# Reshaping a nanobody against elongation factor IF5A

The target is a translation elongation factor IF5A C-terminal domain-containing protein from Tylenchina.

Target sequence: MDVPVVKRKEYQLLSINDDSYVSLMDLDTCETKDDLKLPEGQLGDEIKQAFEKDESSISLAVVAACGEEAILGWKTMTK

Starting nanobody, numbered sequentially rather than by an antibody scheme: QVQLQESGGGLVQPGGSLRLSCAASGSTGRPVLMGWYRQTPGNQRELVATIMRFGMIKYADSLKGRFTISRENAENTVYLQMNSLKPEDTAIYYCKYLEVTRHHRVPEYWGQGTQVTVSS

The predicted pose of the binder on its target:
């Protein structure tokens, strides 16, 4: 039985649009990624509130497995 | 529509210096990042240096100490000072600009490129 490959990558949050899609930037290449929605519920609310306080310091943890991607966490980048 | 005008490329001997500039015009959004990438034939574009709106700067590790990026905020212009140039720095250098639109999208804009050739 093969173990699924799980990839975790952090992106800088650049924008939250009106449709709740987010624009992200790869921290190594500075390429943009804009195909994910902000999570519903408490996690999404926390991300939105944190981003409104400081738009320059938020990274999102994106986990990819089995052809699916999801935003599963966030943190501040200042330290 | 944003347009990017690059200048400052050319032919230089090893050990020489060049200063690239890129001016963005037609912007109606909120700037996020300006920067420089370079490309040799048959290879992907690689990051050289970027500067974020709030001043954060990133350099490719291999170029640290030889290249300096700077910005002139009033004119939406970014510069790349390239010192101690080596033949392996020969490439087309592209300016990149990111902004957040009023609809909260982040389009990427690229210049047409400027050739830098380091050769004796």
């Amino acid at each position: 039985m093969d173990v699924p490959v799980v990839k975790r990558k952090e992106y800088q949050l650049l924008s939250i649009n009106d449709d709740s899609y987010v624009s992200l930037m790869d921290l190594d290449t500075c390429e943009t990624k804009d195909d994910l929605k902000l999570p519903e519920g408490q996690l999404g609310d926390e991300i939105k509130q944190a981003f409104e306080k400081d738009e320059s310091s938020i990274s999102l943890a994106v986990v990819a497995a089995c052809g699916e991607e999801a935003i599963l966490g966030w943190k501040t980048m200042t330290k | 529509q944003v347009q990017l005008q690059e200048s400052g490329g050319g032919l230089v001997q090893p050990g020489g210096s060049l200063r690239l500039s890129c001016a963005a015009s037609g912007s109606t959004g909120r700037p996020v990042l300006m920067g420089w990438y370079r490309q040799t034939p048959g290879n992907q574009r690689e990051l050289v240096a970027t500067i974020m709106r709030f001043g954060m700067i990133k350099y490719a590790d291999s170029l640290k100490g030889r290249f300096t990026i700077s910005r002139e905020n009033a004119e939406n212009t970014v510069y790349l000072q390239m010192n101690s140039l080596k033949p392996e720095d020969t490439a087309i250098y592209y300016c990149k600009y990111l902004e957040v639109t009023r609809h909260h999208r982040v389009p990427e804009y690229w210049g047409q490129g400027t050739q830098v050739t380091v050769s004796s």

Every structure and binding effect here comes from computer prediction, not from laboratory measurement.

## CDR2 and CDR3

Is M52L with H104N an upgrade? The binder's Met52 rests on target Met25, while its His104 contacts target Asn17 and hydrogen-bonds through its backbone to target Ser15. No, the prediction is more of a sidegrade, and the starting design remains the running best. Both replacements keep those contacts, suggesting some tolerance at these positions.

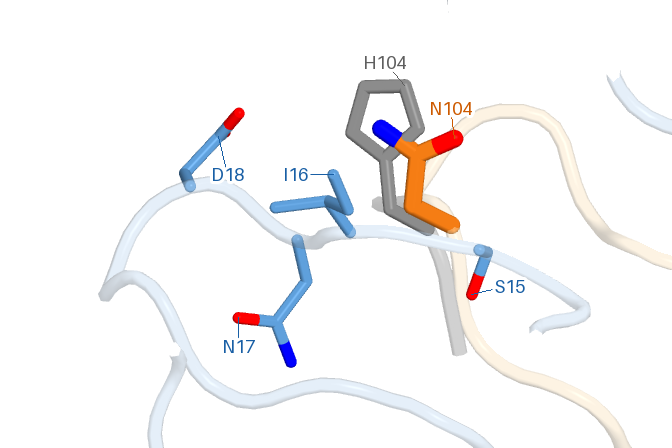
H104N beside target Ser15 and Asn17, with the old side chain gray, the new one orange and target residues blue. In every panel, a dashed line is a polar contact in that particular model; the text goes by what most predictions agree on, which may be fewer bonds.

If I introduce H104G and E108H, does binding go down? His104 has the contacts just described, and the binder's Glu108 hydrogen-bonds to the backbone and side chain of target Thr32. No, predicted binding goes up, making this the running best. Gly104 keeps the Ser15 bond, which needs no side chain, and His108 touches Thr32 without bonding. The binder's Arg30 gains hydrogen bonds to the backbones of target Leu14 and Glu55, so the benefit may be indirect.

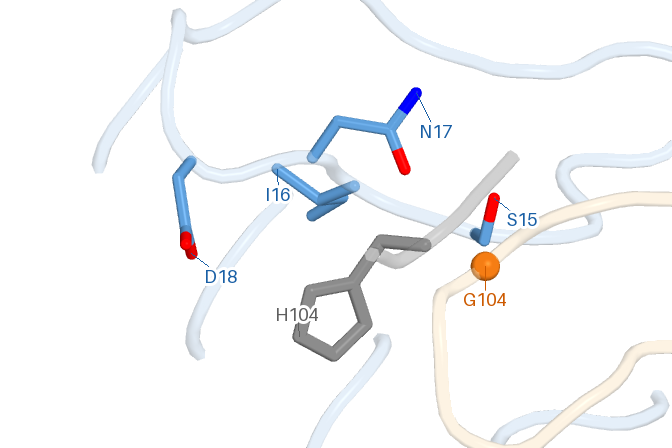
H104G near target Ser15 and Asn17.

True or false: does T50S strengthen binding? The binder's Thr50, in CDR2, only grazes target Cys30. False; predicted binding gets weaker. Serine grazes it too, but binder Phe54 loses target Met77 and binder Val106 loses target Thr32. Threonine's branched side chain may help hold the local shape.

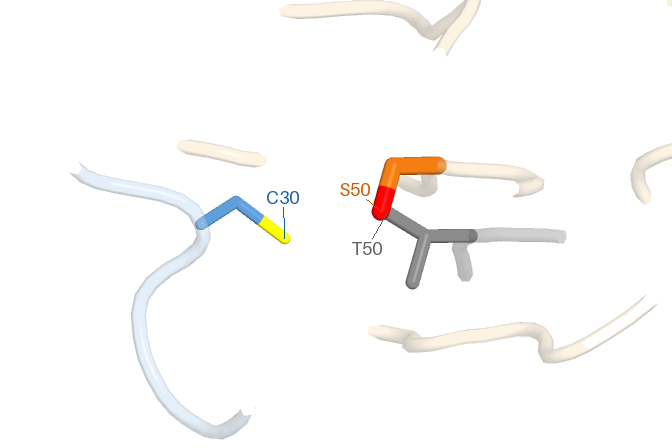
T50S beside target Cys30.

Should I expect K58D to leave binding intact, or change it? The binder's Lys58, in CDR2, lies against target Asp28. The model changes it for the worse. Asp58 hardly reaches Asp28, and placing one negative charge near another probably costs a favorable attraction.

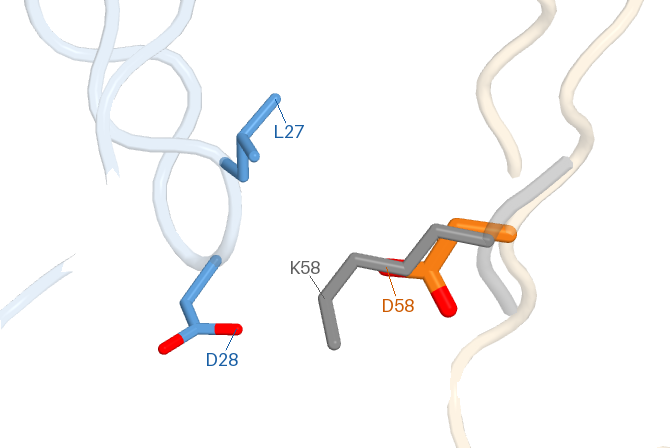
K58D near target Leu27 and Asp28.

## CDR1 and the target's Leu14 and Met25

What is the impact of V32A with P107L? The binder's Val32 contacts target Leu14 and Met25, while its Pro107, in CDR3, has no steady partner. Predicted binding strength increases, and this variant becomes the running best. Ala32 only brushes those residues and Leu107 stays unengaged, but binder Leu47 now meets target Cys30 and binder Leu98 meets target Thr32. The surfaces may settle together differently, though neither mutation can be credited alone.

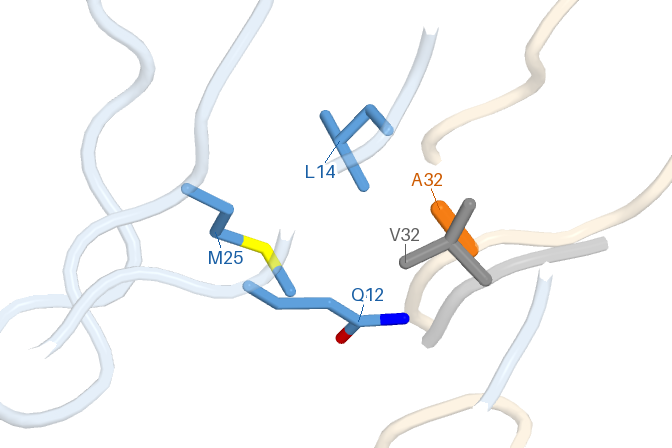
V32A near target Gln12, Leu14 and Met25.

Is L33Q with V100I an upgrade? The binder's Leu33 sits against target Met25 and Cys30, and its Val100 skims target Leu14 and Ser15. No, it is a predicted downgrade. Ile100 gains firmer contact with Leu14, but Gln33 keeps only Met25. A polar amide may be a poor match for this greasy, sulfur-containing patch.

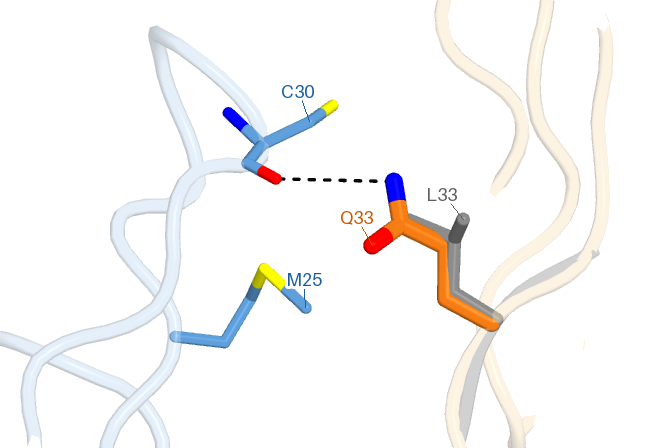
L33Q near target Met25 and Cys30, with the old binder overlaid on the new pose.

If I introduce R30K and V106I, does binding go down? The binder's Arg30 forms a salt bridge with target Glu55 and a hydrogen bond to the backbone of target Leu14, which binder Val106 also touches. Yes, it drops in the prediction. Lys30 finds no steady partner, and Ile106 shifts to target Ser23 and Thr32. Losing arginine's bonds in this pose could explain it, but so could the shift in CDR3.

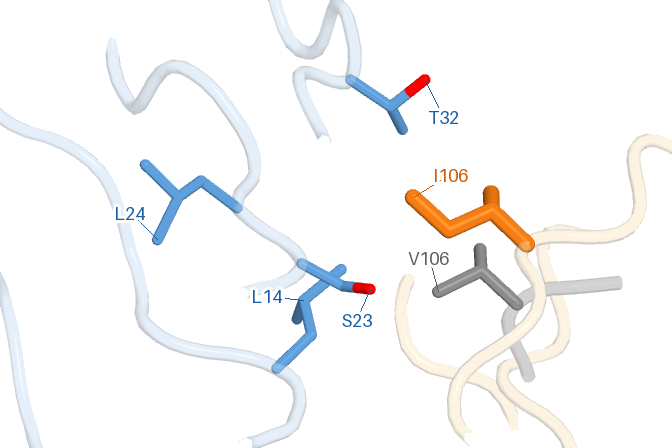
V106I among target Leu14, Ser23 and Thr32.

True or false: does L33S strengthen binding? This again replaces the binder leucine covering target Met25 and Cys30. False; modelled binding gets weaker. Ser33 scarcely reaches Met25 and loses Cys30. As a lone mutation, it gives cleaner evidence that this patch prefers leucine's hydrophobic bulk.

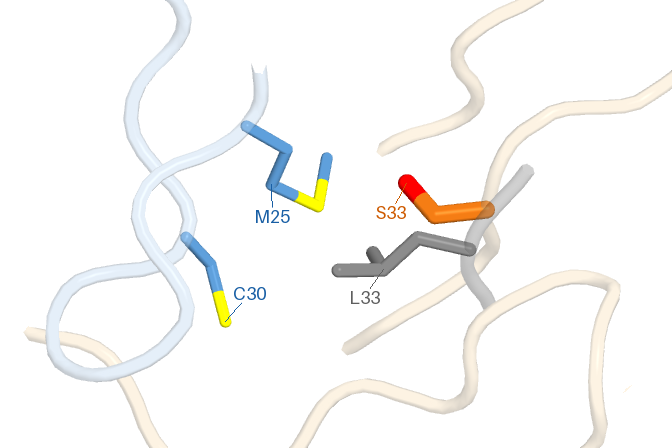
L33S near target Met25 and Cys30.

Should I expect P31F to leave binding intact, or change it? The binder's Pro31, in CDR1, makes no lasting contact with the target. Predicted binding stays about intact, and the running best is unchanged. Phe31 finds no partner either, so the ring probably has nothing to bury itself against.

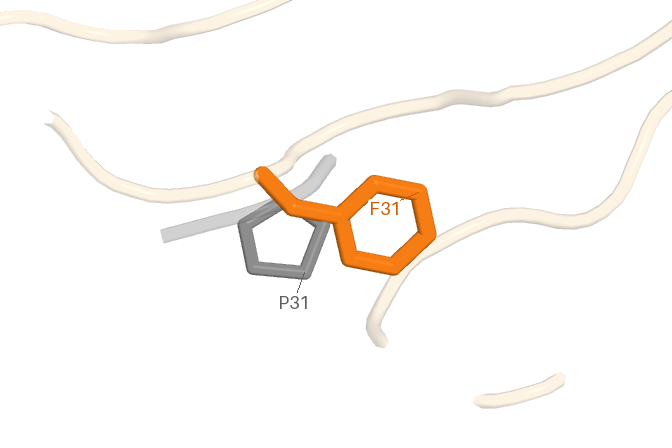
P31F, with no target residue close enough to draw.

## CDR2 and the target's C-terminal loop

What is the impact of G55D? The binder's Gly55 has no steady target contact. Predicted binding strength increases, giving a new running best. Asp55 hydrogen-bonds through its backbone to target Lys79, while binder Arg53 gains a backbone bond to target Gln12 and binder Met52 reaches target Cys30. Aspartate may favor a useful loop shape, and its charge suits a nearby lysine, although no salt bridge appears.

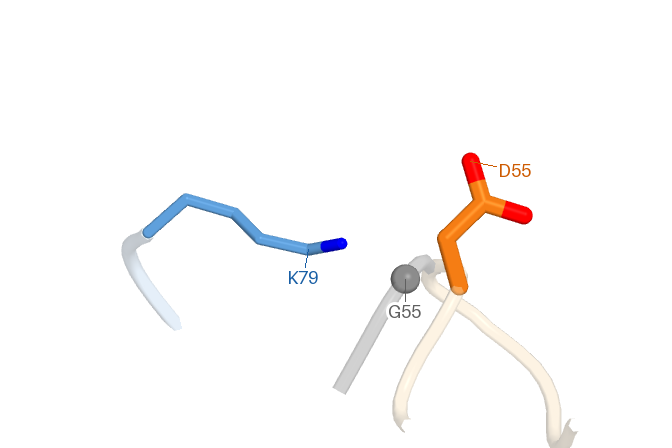
G55D beside target Lys79.

Is M56G an upgrade? The binder's Met56 nestles against target Leu27 and Met77. No, it is a large predicted downgrade. Gly56 touches neither, and binder Arg53 loses its bonds to target Gln12 and Leu14. The long hydrophobic side chain probably anchors CDR2, and glycine may also loosen the loop.

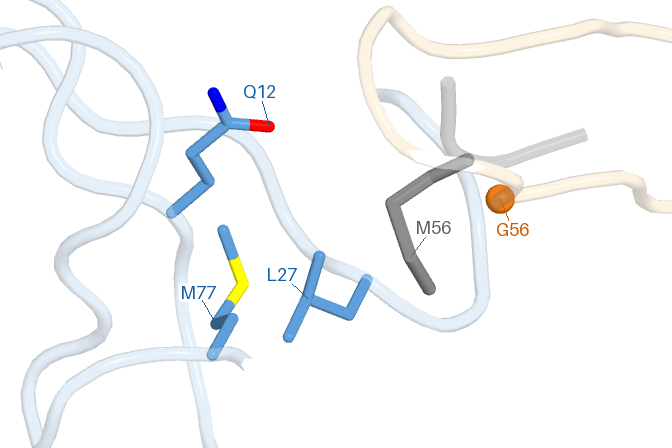
M56G near target Gln12, Leu27 and Met77.

If I introduce T50M and F54Y, does binding go down? The binder's Thr50 contacts target Cys30. Its Phe54 lies among target Ser56, Ser57, Met77, Thr78 and Lys79, with a backbone bond to the last. Yes, predicted binding drops sharply. Met50 still meets Cys30, but Tyr54 loses Met77, Thr78 and the hydrogen bond. The added hydroxyl may fit poorly, or methionine's length may disturb the loop.

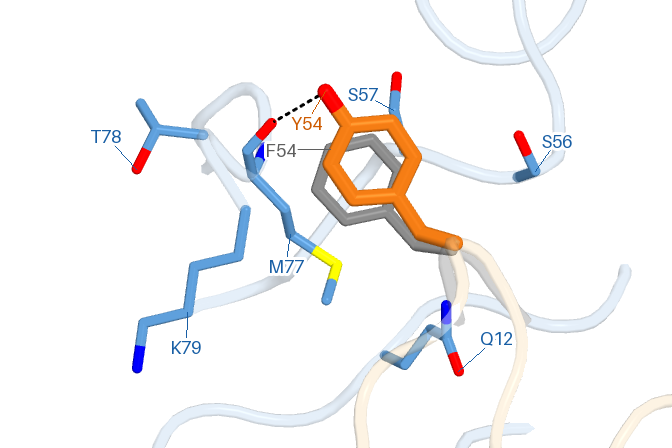
F54Y among target Ser56, Ser57, Met77, Thr78 and Lys79.

## Across the three loops

True or false: does L33I with H103F strengthen binding? The binder's Leu33 covers target Met25 and Cys30, and its His103 brushes target Asn17 and Asp18. False; predicted binding gets much weaker. Ile33 trades Cys30 for target Leu14, while Phe103 only skims Asn17. Shape may matter at position 33 as well as hydrophobicity, though H103F could share the blame.

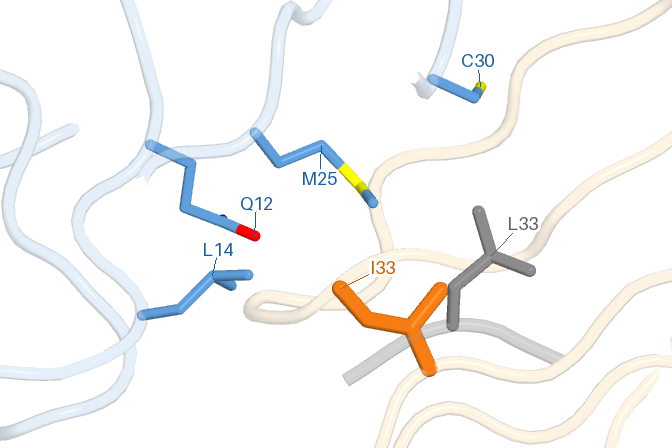
L33I near target Leu14, Met25 and Cys30.

Should I expect F54E with H108Y to leave binding intact, or change it? The binder's Phe54 spans target Ser56, Ser57 and the C-terminal loop, while its His108 now only grazes target Thr32. Predicted binding changes greatly for the worse. Neither replacement holds a steady contact. The likeliest cost is exchanging a broadly engaged aromatic ring for a charged group that prefers water.

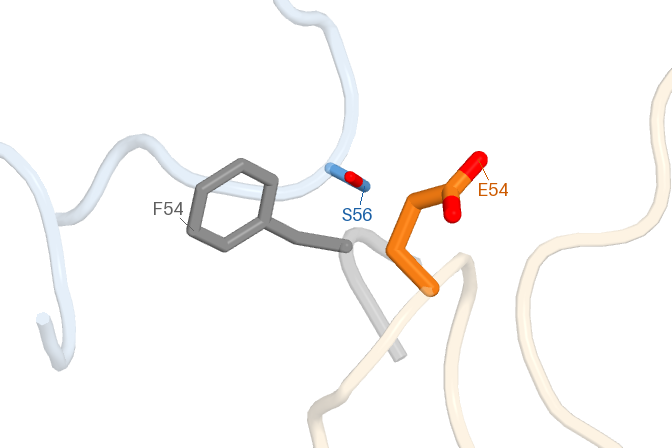
F54E near target Ser56, with the old binder overlaid on the new pose.

What is the impact of A32S with G104F? The binder's Ala32 rests on target Leu14, and its Gly104 makes the backbone bond to target Ser15. Predicted binding strength decreases steeply. Phe104 keeps that bond and adds contact with Ser15, but Ser32 only brushes Leu14, and binder Arg53 loses its bonds to target Gln12 and Leu14. Either serine's polarity or phenylalanine's bulk could be unseating the loops.

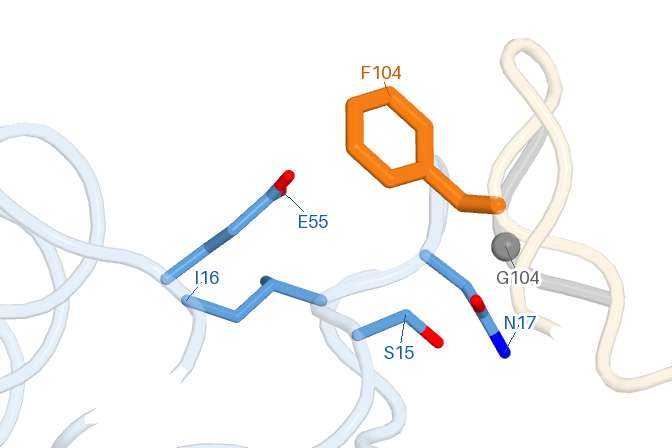
G104F near target Ser15, Asn17 and Glu55.

Is L33F with G104P an upgrade? These replace the binder leucine on target Met25 and Cys30 and the glycine bonded to target Ser15. No, it is a severe predicted downgrade. The model cannot place this variant reliably, so its contacts are unknown. Phenylalanine might crowd the patch, and proline might restrict the backbone shape needed beside Ser15.

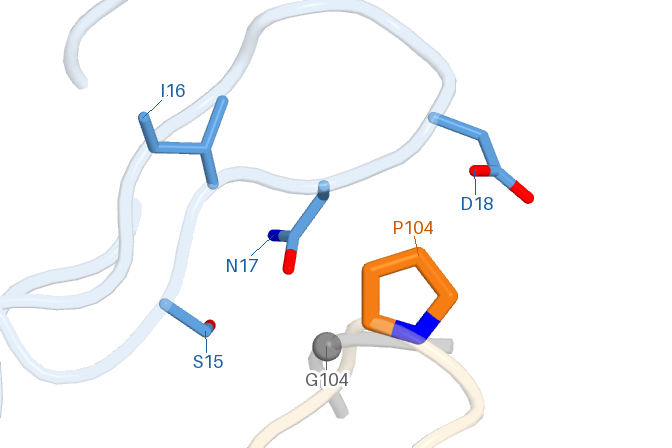
G104P near target Ser15 and Asn17.

If I introduce D55R and V100H, does binding go down? The binder's Asp55 has its backbone bond to target Lys79, and its Val100 lightly touches target Leu14 and Ser15. Yes, predicted binding falls a long way. Again no trustworthy pose emerges. Repulsion between arginine and Lys79 is plausible, as is crowding by histidine, but both are conjecture.

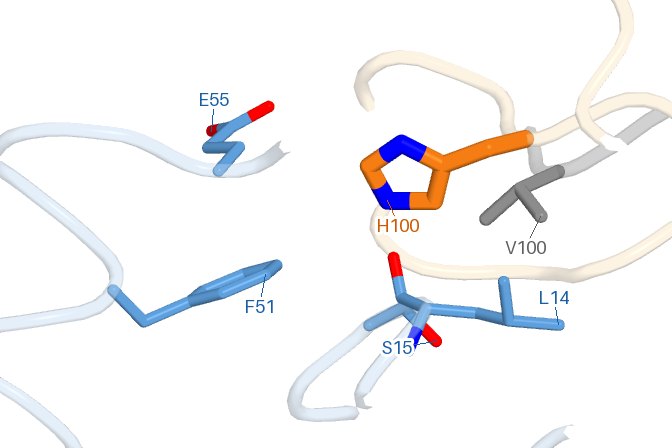
V100H near target Leu14, Ser15, Phe51 and Glu55.

True or false: does R30T with L98I strengthen binding? The binder's Arg30 no longer has a steady partner in the running best, and its Leu98 just skims target Met25 and Thr32. True, predicted binding improves, and both mutations are kept. Thr30 remains unengaged, while Ile98 settles against Thr32 and binder His108 gains a hydrogen bond to it. Isoleucine's branching may fit better there, although R30T could contribute.

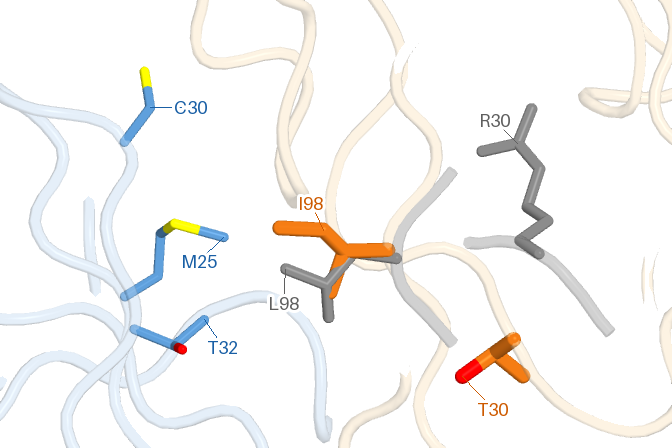
L98I and R30T, shown with target Met25, Cys30 and Thr32.

## What the target wants

That last variant is the best overall, carrying R30T, V32A, G55D, L98I, H104G, P107L and E108H. It is predicted to bind far better than the starting design, with a confidently modelled interface.

Final sequence: QVQLQESGGGLVQPGGSLRLSCAASGSTGTPALMGWYRQTPGNQRELVATIMRFDMIKYADSLKGRFTISRENAENTVYLQMNSLKPEDTAIYYCKYIEVTRHGRVLHYWGQGTQVTVSS

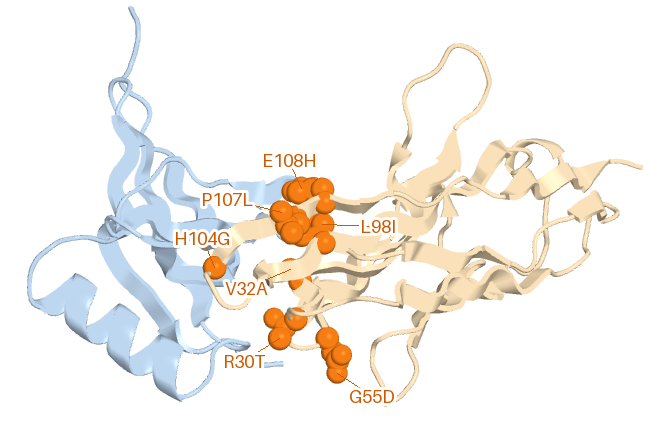
The final complex, with the target pale blue, the binder pale orange and side chains that differ from the start as orange spheres.

The predictions favor an interface led by CDR2. The binder's Phe54 lays an unsubstituted aromatic ring against target Ser57 and Met77 through Lys79, and its Met56 supplies hydrophobic reach to target Leu27 and Met77. Aspartate is preferred to glycine at binder position 55, next to Arg53, which bonds to target Gln12, Leu14 and Glu55.

Around target Met25 and Cys30, they favor leucine at binder position 33, supported by Leu47, Thr50 and Met52, with lysine rather than an acid at 58. Small residues suit the binder's Ala32 on target Leu14 and Gly104 at target Ser15, while its Ile98 and His108 hold target Thr32, though all of these arrived in paired mutations.

The clearest things to avoid in the binder are stripping the side chain from 56, shrinking 33 or 50 to serine, and reversing the charge at 58. Polar additions at 54, bulk or proline at 104, and arginine at 55 also accompany large predicted losses, but none was tried alone.